Client: The target is a DUF4397 domain-containing protein from Bacteroidota, possibly just one domain of it, and the binder is a 63-residue minibinder.

Target: MMKNFLLGIVACTLLLGSCKKDSGSTKSNPKGLSDNSFKIIKPDGSEQTVTISNVSMVTNNEFSYIARFSVGAASTYDRVAVGFSSMPADGEYPVMQPPNGHTSELPAGKAQQNTTFDGVNYFTTTASSGVVTISTVNGKKKVTFENLELSKIGTVVAGGTDLPVGSKITGVIVQP

Starting binder: MEEYRAIVIDEDDLLYYMPLEKAKEDFGLDDLDFDPEKDDLSLDESKLFEVNGLNIEVFKAKV

What is the site like?

Consultant: It spans several strands and neighbouring loops, mixing charged and polar residues such as Arg68, Arg79 and His102 with greasier ones such as Val58, Phe123 and Ile153. Every structure and effect here is computed, and none is confirmed by experiment.

Client: The first step is Asp26→Asn, in the binder's helix. What happens?

Consultant: The predicted effect is negative. Asp26 hydrogen-bonds to the target's His102, and the variant has no reliable placement. Asparagine is similar in size but neutral, so the carboxylate may be the better partner for histidine.

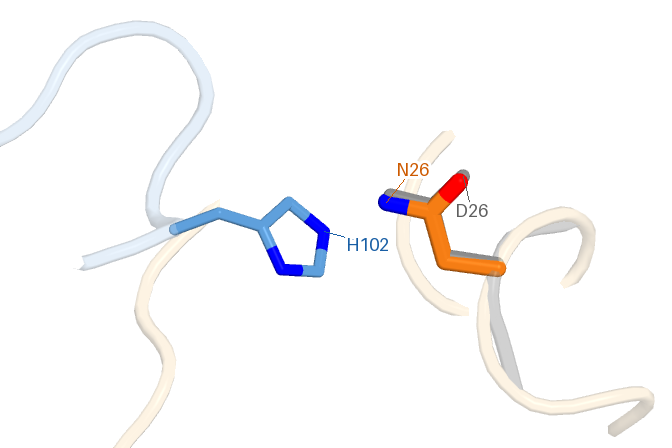
Asp26→Asn overlaid on the earlier pose beside His102, with the old side chain gray, the new one orange and target residues blue. Here and below, any dashes link polar atoms that lie close in one sampled model; the description keeps to bonds found in a majority of the models.

Client: And Ile7→Asn, in the first strand?

Consultant: Predicted binding is about unchanged. Ile7 rests against the target's Asn121 and Ile153, while asparagine's contacts are uncertain. A large greasy side chain seems dispensable here, but the starting design remains the current lead.

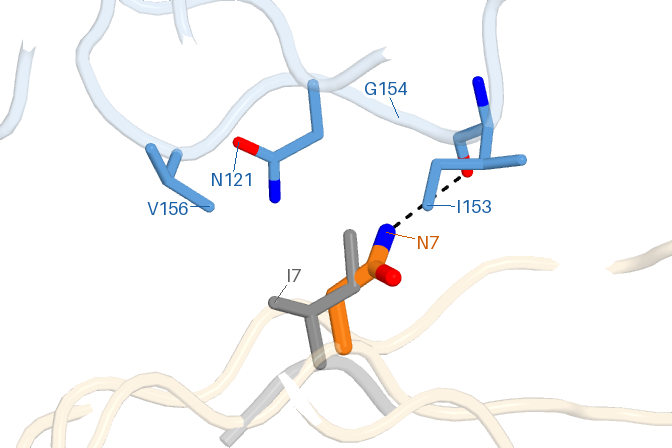
Ile7→Asn near the target's Asn121 and Ile153.

Client: What about Ile7→Met?

Consultant: That is predicted to weaken binding. No dependable pose shows whether methionine keeps the contacts with Asn121 and Ile153. Since asparagine is tolerated, extra length may be more troublesome than polarity.

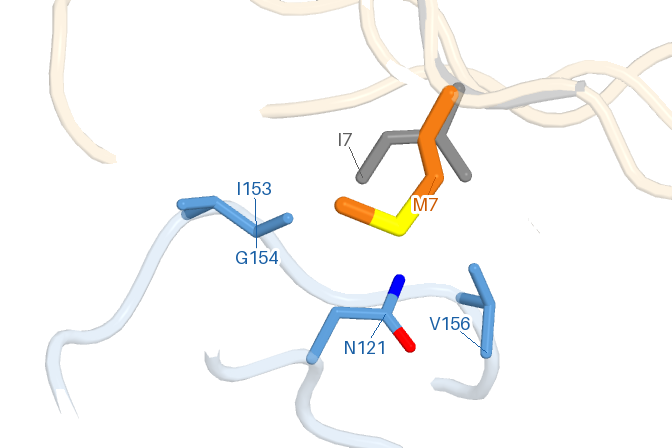
Ile7→Met overlaid on the earlier pose near the target's Asn121 and Ile153.

Client: How does Leu14→His fare, in the second strand?

Consultant: It is less likely to bind, by the model. Leu14 lies against the target's Val58 and Glu62. The variant's placement is unclear, but a polar ring plausibly suits the valine less well than leucine does.

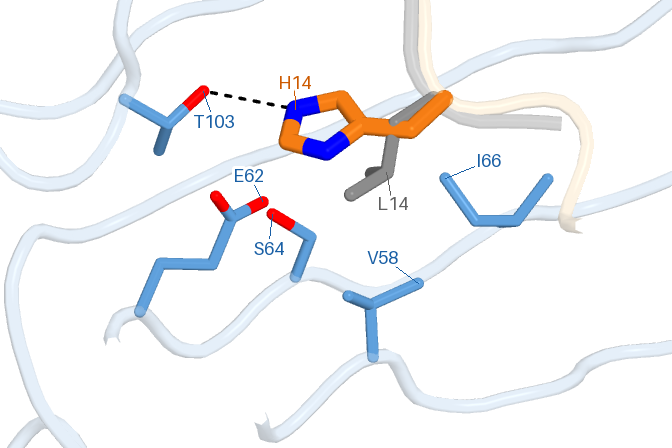
Leu14→His with the target's Val58, Glu62 and Ile66.

Client: Suppose we combine Leu14→Phe/Leu15→Met/Leu48→Ile?

Consultant: The predicted effect is negative, and the pose is uncertain. In the lead, Leu14 meets the target's Val58 and Glu62, Leu15 meets Arg79, Asn121 and Phe123, and Leu48, in the third strand, meets Val156. All stay hydrophobic, suggesting that shape matters, though this step cannot single out a replacement.

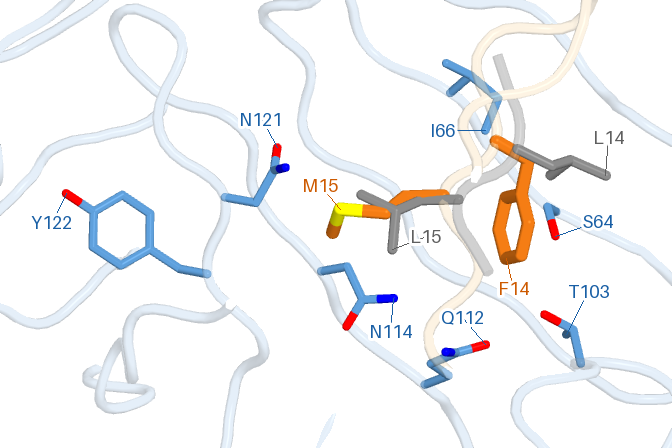
Leu14→Phe/Leu15→Met near the target's Ile66, Asn114 and Asn121.

Client: What does Ile9→Val do in the first strand?

Consultant: It is predicted to weaken binding. Ile9 reaches the target's Tyr77 and Val156. Valine is a carbon shorter and may fall short of them, although its position is unresolved.

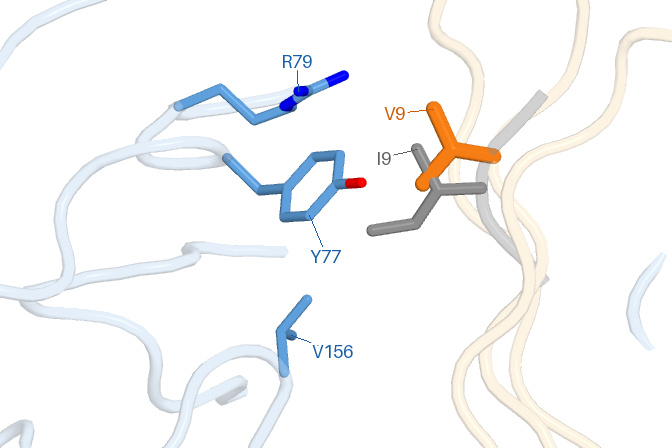
Ile9→Val beside the target's Tyr77, Arg79 and Val156.

Client: And Glu57→Gln, in the fourth strand?

Consultant: The predicted effect is neutral, so the lead stays. Glu57 lies against the target's Gly154 and Thr155 and hydrogen-bonds to the Thr155 backbone. Glutamine keeps that bond while resting on Thr155 and Val156, so the charge appears unnecessary.

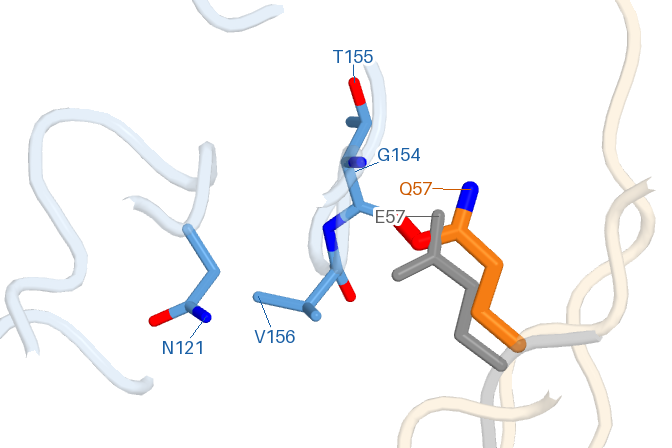
Glu57→Gln with the target's Gly154, Thr155 and Val156.

Client: What of Ser46→Ala, in a binder loop?

Consultant: This is more likely to bind, by the model, and becomes the current lead. Serine only grazes the target's Thr155, and alanine brushes both Thr155 and Val157. Elsewhere, the binder's Leu48 gains contact with Val157 and Phe59 with Gly154, while Ile9 loses Val156. Removing the hydroxyl may let the binder settle differently against this target loop.

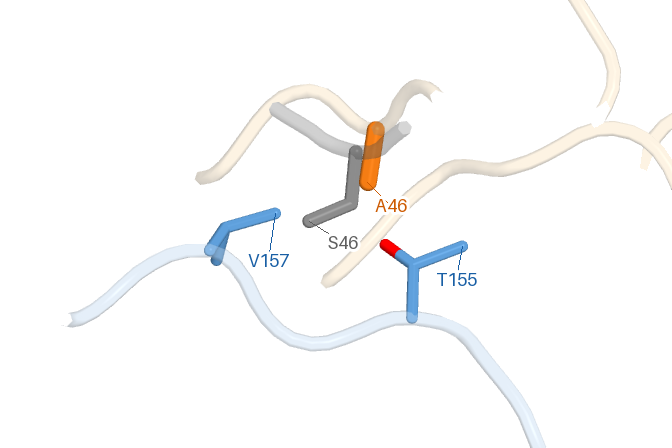
Ser46→Ala near the target's Thr155 and Val157.

Client: Then Ala46→Leu?

Consultant: It is predicted to weaken binding greatly. Alanine's light touch on Thr155 and Val157 gives way to an uncertain pose. There may be too little room for leucine.

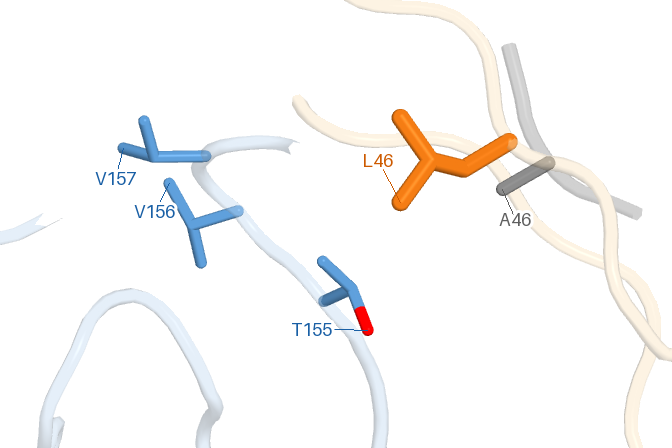
Ala46→Leu beside the target's Thr155, Val156 and Val157.

Client: How about Asp13→Glu/Leu15→Gln/Asp26→Leu?

Consultant: The predicted effect is strongly negative. In the lead, Asp13 forms a salt bridge with the target's Arg68 and a backbone hydrogen bond with Arg79, Leu15 sits against Arg79 and Asn121, and Asp26 bonds to His102. The variant cannot be placed reliably. A longer acid, a polar stand-in for leucine and a lost hydrogen-bonding group could each contribute.

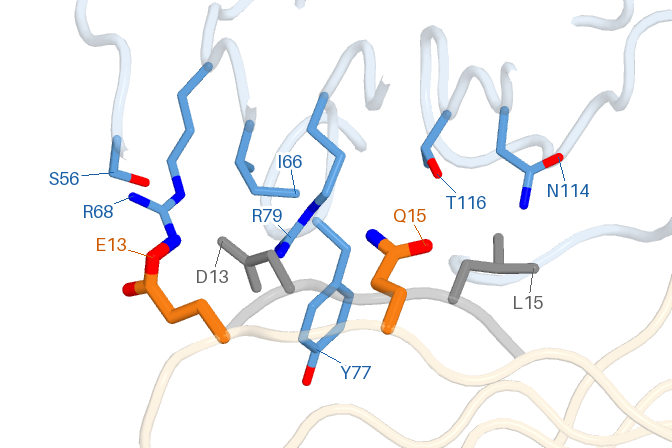
Asp13→Glu/Leu15→Gln near the target's Arg68, Arg79 and Asn114.

Client: And Leu15→His alone?

Consultant: That is far less likely to bind, by the model. Leucine fits against Arg79 and Asn121, whereas histidine yields no trustworthy pose. A flat polar ring may be a poor substitute for a branched hydrocarbon along the arginine's side chain.

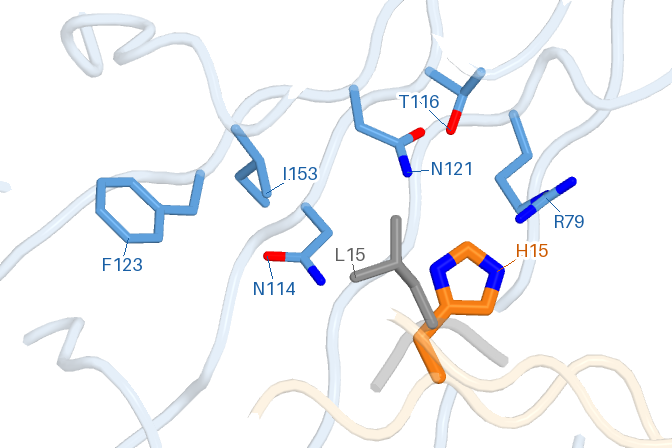
Leu15→His with the target's Arg79, Asn121 and Phe123.

Client: What does Leu14→Phe do by itself?

Consultant: It is predicted to weaken binding sharply. In the current lead, Leu14 nestles against the target's Val58 and Ile66. The new contacts are unknown, but phenylalanine and histidine both losing ground suggests that rings fit badly here.

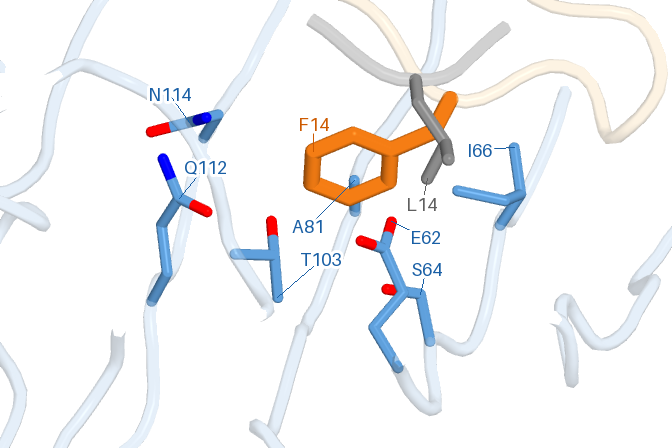
Leu14→Phe near the target's Glu62, Ser64 and Ile66.

Client: What about Glu57→Asn?

Consultant: The predicted effect is negative. Glu57 now touches Gly154 and hydrogen-bonds to Thr155, including its backbone, while the asparagine variant has no clear placement. Glutamine's earlier tolerance suggests that the shorter amide lacks the reach.

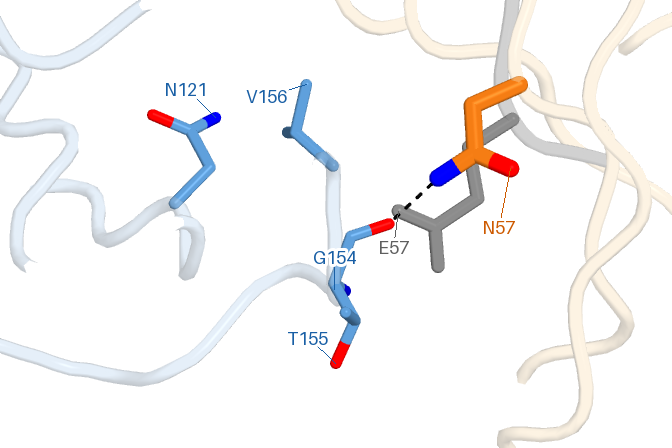
Glu57→Asn beside the target's Gly154 and Thr155.

Client: And Arg5→Tyr, in the first strand?

Consultant: It is predicted to strengthen binding, and this becomes the current lead, with Ala46 retained. Neither side chain makes lasting contact with the target, so the contacts don't explain the gain. An effect on the binder's own fold is possible.

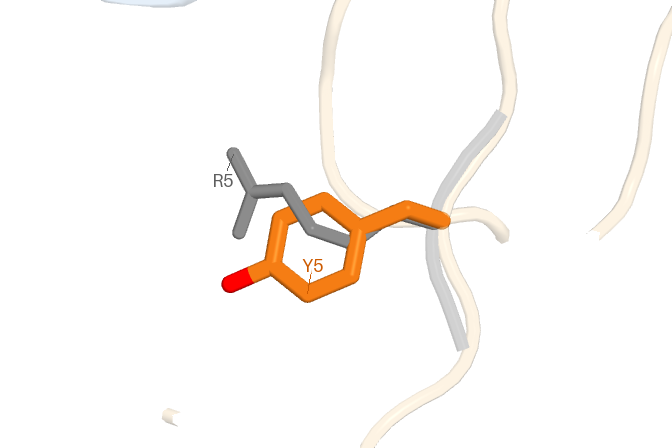
Arg5→Tyr, with no target residue close enough to be drawn.

Client: How does Phe27→Leu fare, in the helix?

Consultant: It is much less likely to bind, by the model. Phe27 only skims the target's His102, and the variant's pose is uncertain. So slight a contact hardly explains the loss; the ring may help support the binder's helix.

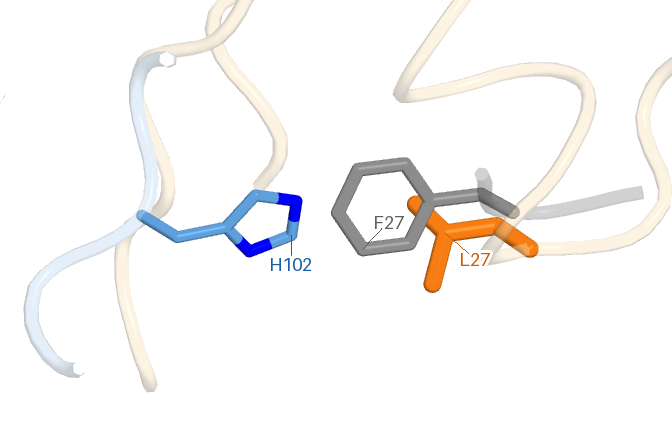
Phe27→Leu near the target's His102.

Client: What about Leu15→Met on its own?

Consultant: The predicted effect is strongly negative. Methionine keeps leucine's contacts with Arg79, Asn121 and Phe123 and even adds Asn114 and Ile153. Touching more residues need not mean fitting better: leucine's compact, branched shape may suit this spot more than a flexible chain.

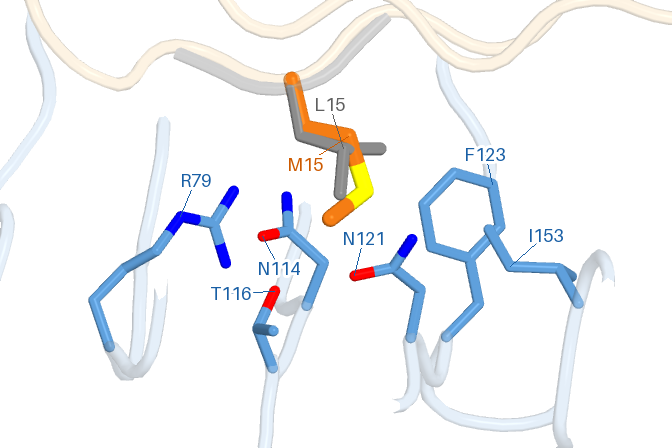
Leu15→Met among the target's Arg79, Asn114, Asn121, Phe123 and Ile153.

Client: And Ala46→Ser, restoring the original residue?

Consultant: That is predicted to weaken binding markedly. Ala46 now sits against Thr155, and with serine the placement becomes unreliable. Alongside the leucine result, this suggests a preference for something both small and nonpolar.

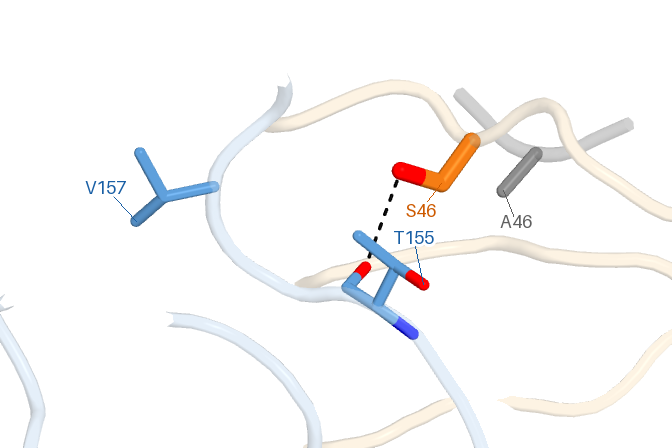
Ala46→Ser beside the target's Thr155 and Val157.

Client: What does Tyr16→Ile do in the second strand?

Consultant: It makes the design far less likely to bind, by the model. Tyr16 leans on the target's His102. The variant has no dependable pose, but isoleucine probably cannot match the broad face an aromatic ring offers histidine.

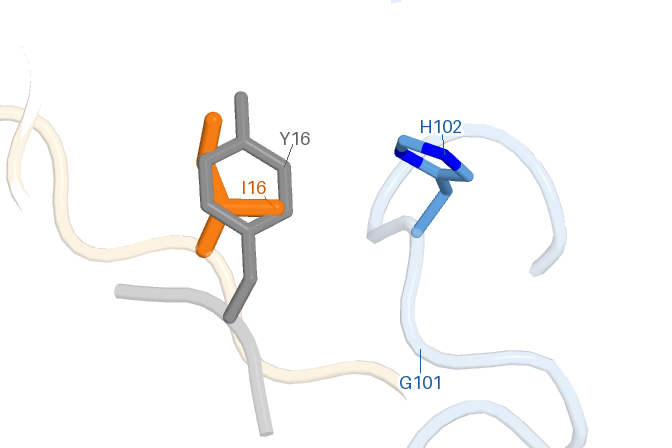
Tyr16→Ile near the target's Gly101 and His102.

Client: And Ile7→Val/Ile9→Gln/Asn55→His?

Consultant: The predicted effect is strongly positive, making this the current lead. Val7 only brushes the target's Asn121 and Ile153, where isoleucine sat more firmly. Ile9 had come to merely graze the target's Tyr77, whereas Gln9 rests against it and hydrogen-bonds to its backbone. His55, in the fourth strand, keeps asparagine's contact with Tyr77 but loses the hydrogen bond.

Elsewhere, the binder's Glu50 gains a hydrogen bond to Tyr77, Asp13 gains packing against Arg79, and Leu15 reaches Asn114. A better polar fit around Tyr77 is a plausible explanation, but no single replacement can take the credit.

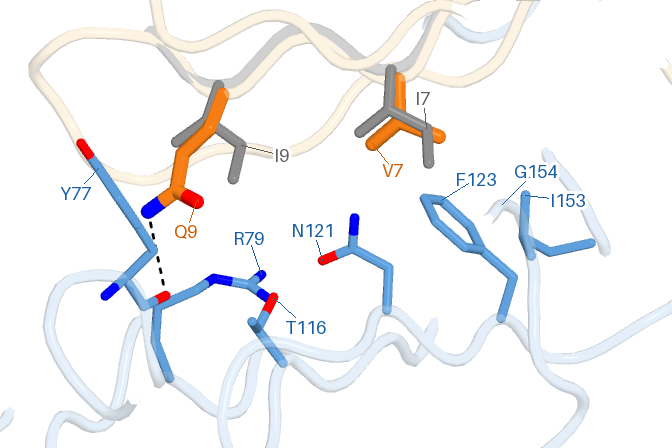
Ile7→Val/Ile9→Gln near the target's Tyr77, Asn121 and Ile153.

Client: Which design is best overall?

Consultant: That one, carrying Arg5→Tyr/Ile7→Val/Ile9→Gln/Ser46→Ala/Asn55→His. By the model, it is far more likely to bind than the start, and its interface is predicted with confidence.

Final binder: MEEYYAVVQDEDDLLYYMPLEKAKEDFGLDDLDFDPEKDDLSLDEAKLFEVNGLHIEVFKAKV

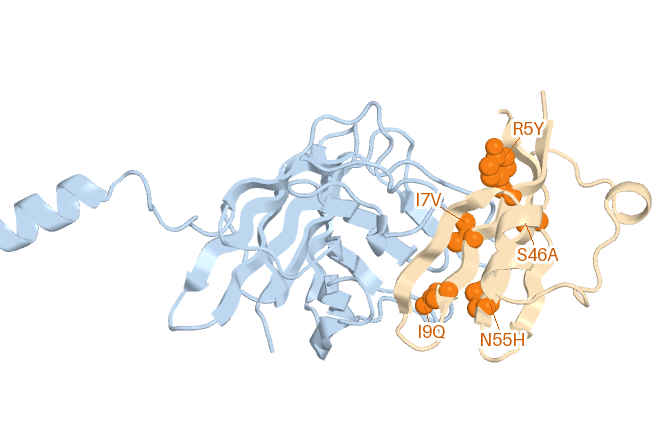
The final complex, with the target pale blue, the binder pale orange and side chains that differ from the start as orange spheres.

Client: So what does this target want from a binder?

Consultant: The predictions favor keeping the binder's second strand as the heart of the interface. Asp13 pairs with the target's Arg68, Leu14 covers Val58, Glu62 and Ile66, and Leu15 fits among Arg79, Asn114, Asn121 and Phe123. Tyr17 meets Phe123 and Ile153, and Met18 meets Gly101 and His102, though neither is varied here. Around His102, they favor aromatic Tyr16 and acidic Asp26, with Phe27 retained nearby.

Along the target loop from Ile153 to Thr155, they favor small, nonpolar Ala46 and a long hydrogen-bonding side chain, glutamate or glutamine, at binder position 57, with Phe59 packed alongside. Around the target's Tyr77, they favor Gln9, Glu50 and His55 as a set, accompanied by Val7. Tyr5 is favored without any steady contact.

In the binder, the predictions argue against rings at 14, histidine or methionine at 15, methionine at 7, valine at 9, isoleucine at 16, leucine at 27, serine or leucine at 46, and asparagine at 26 or 57.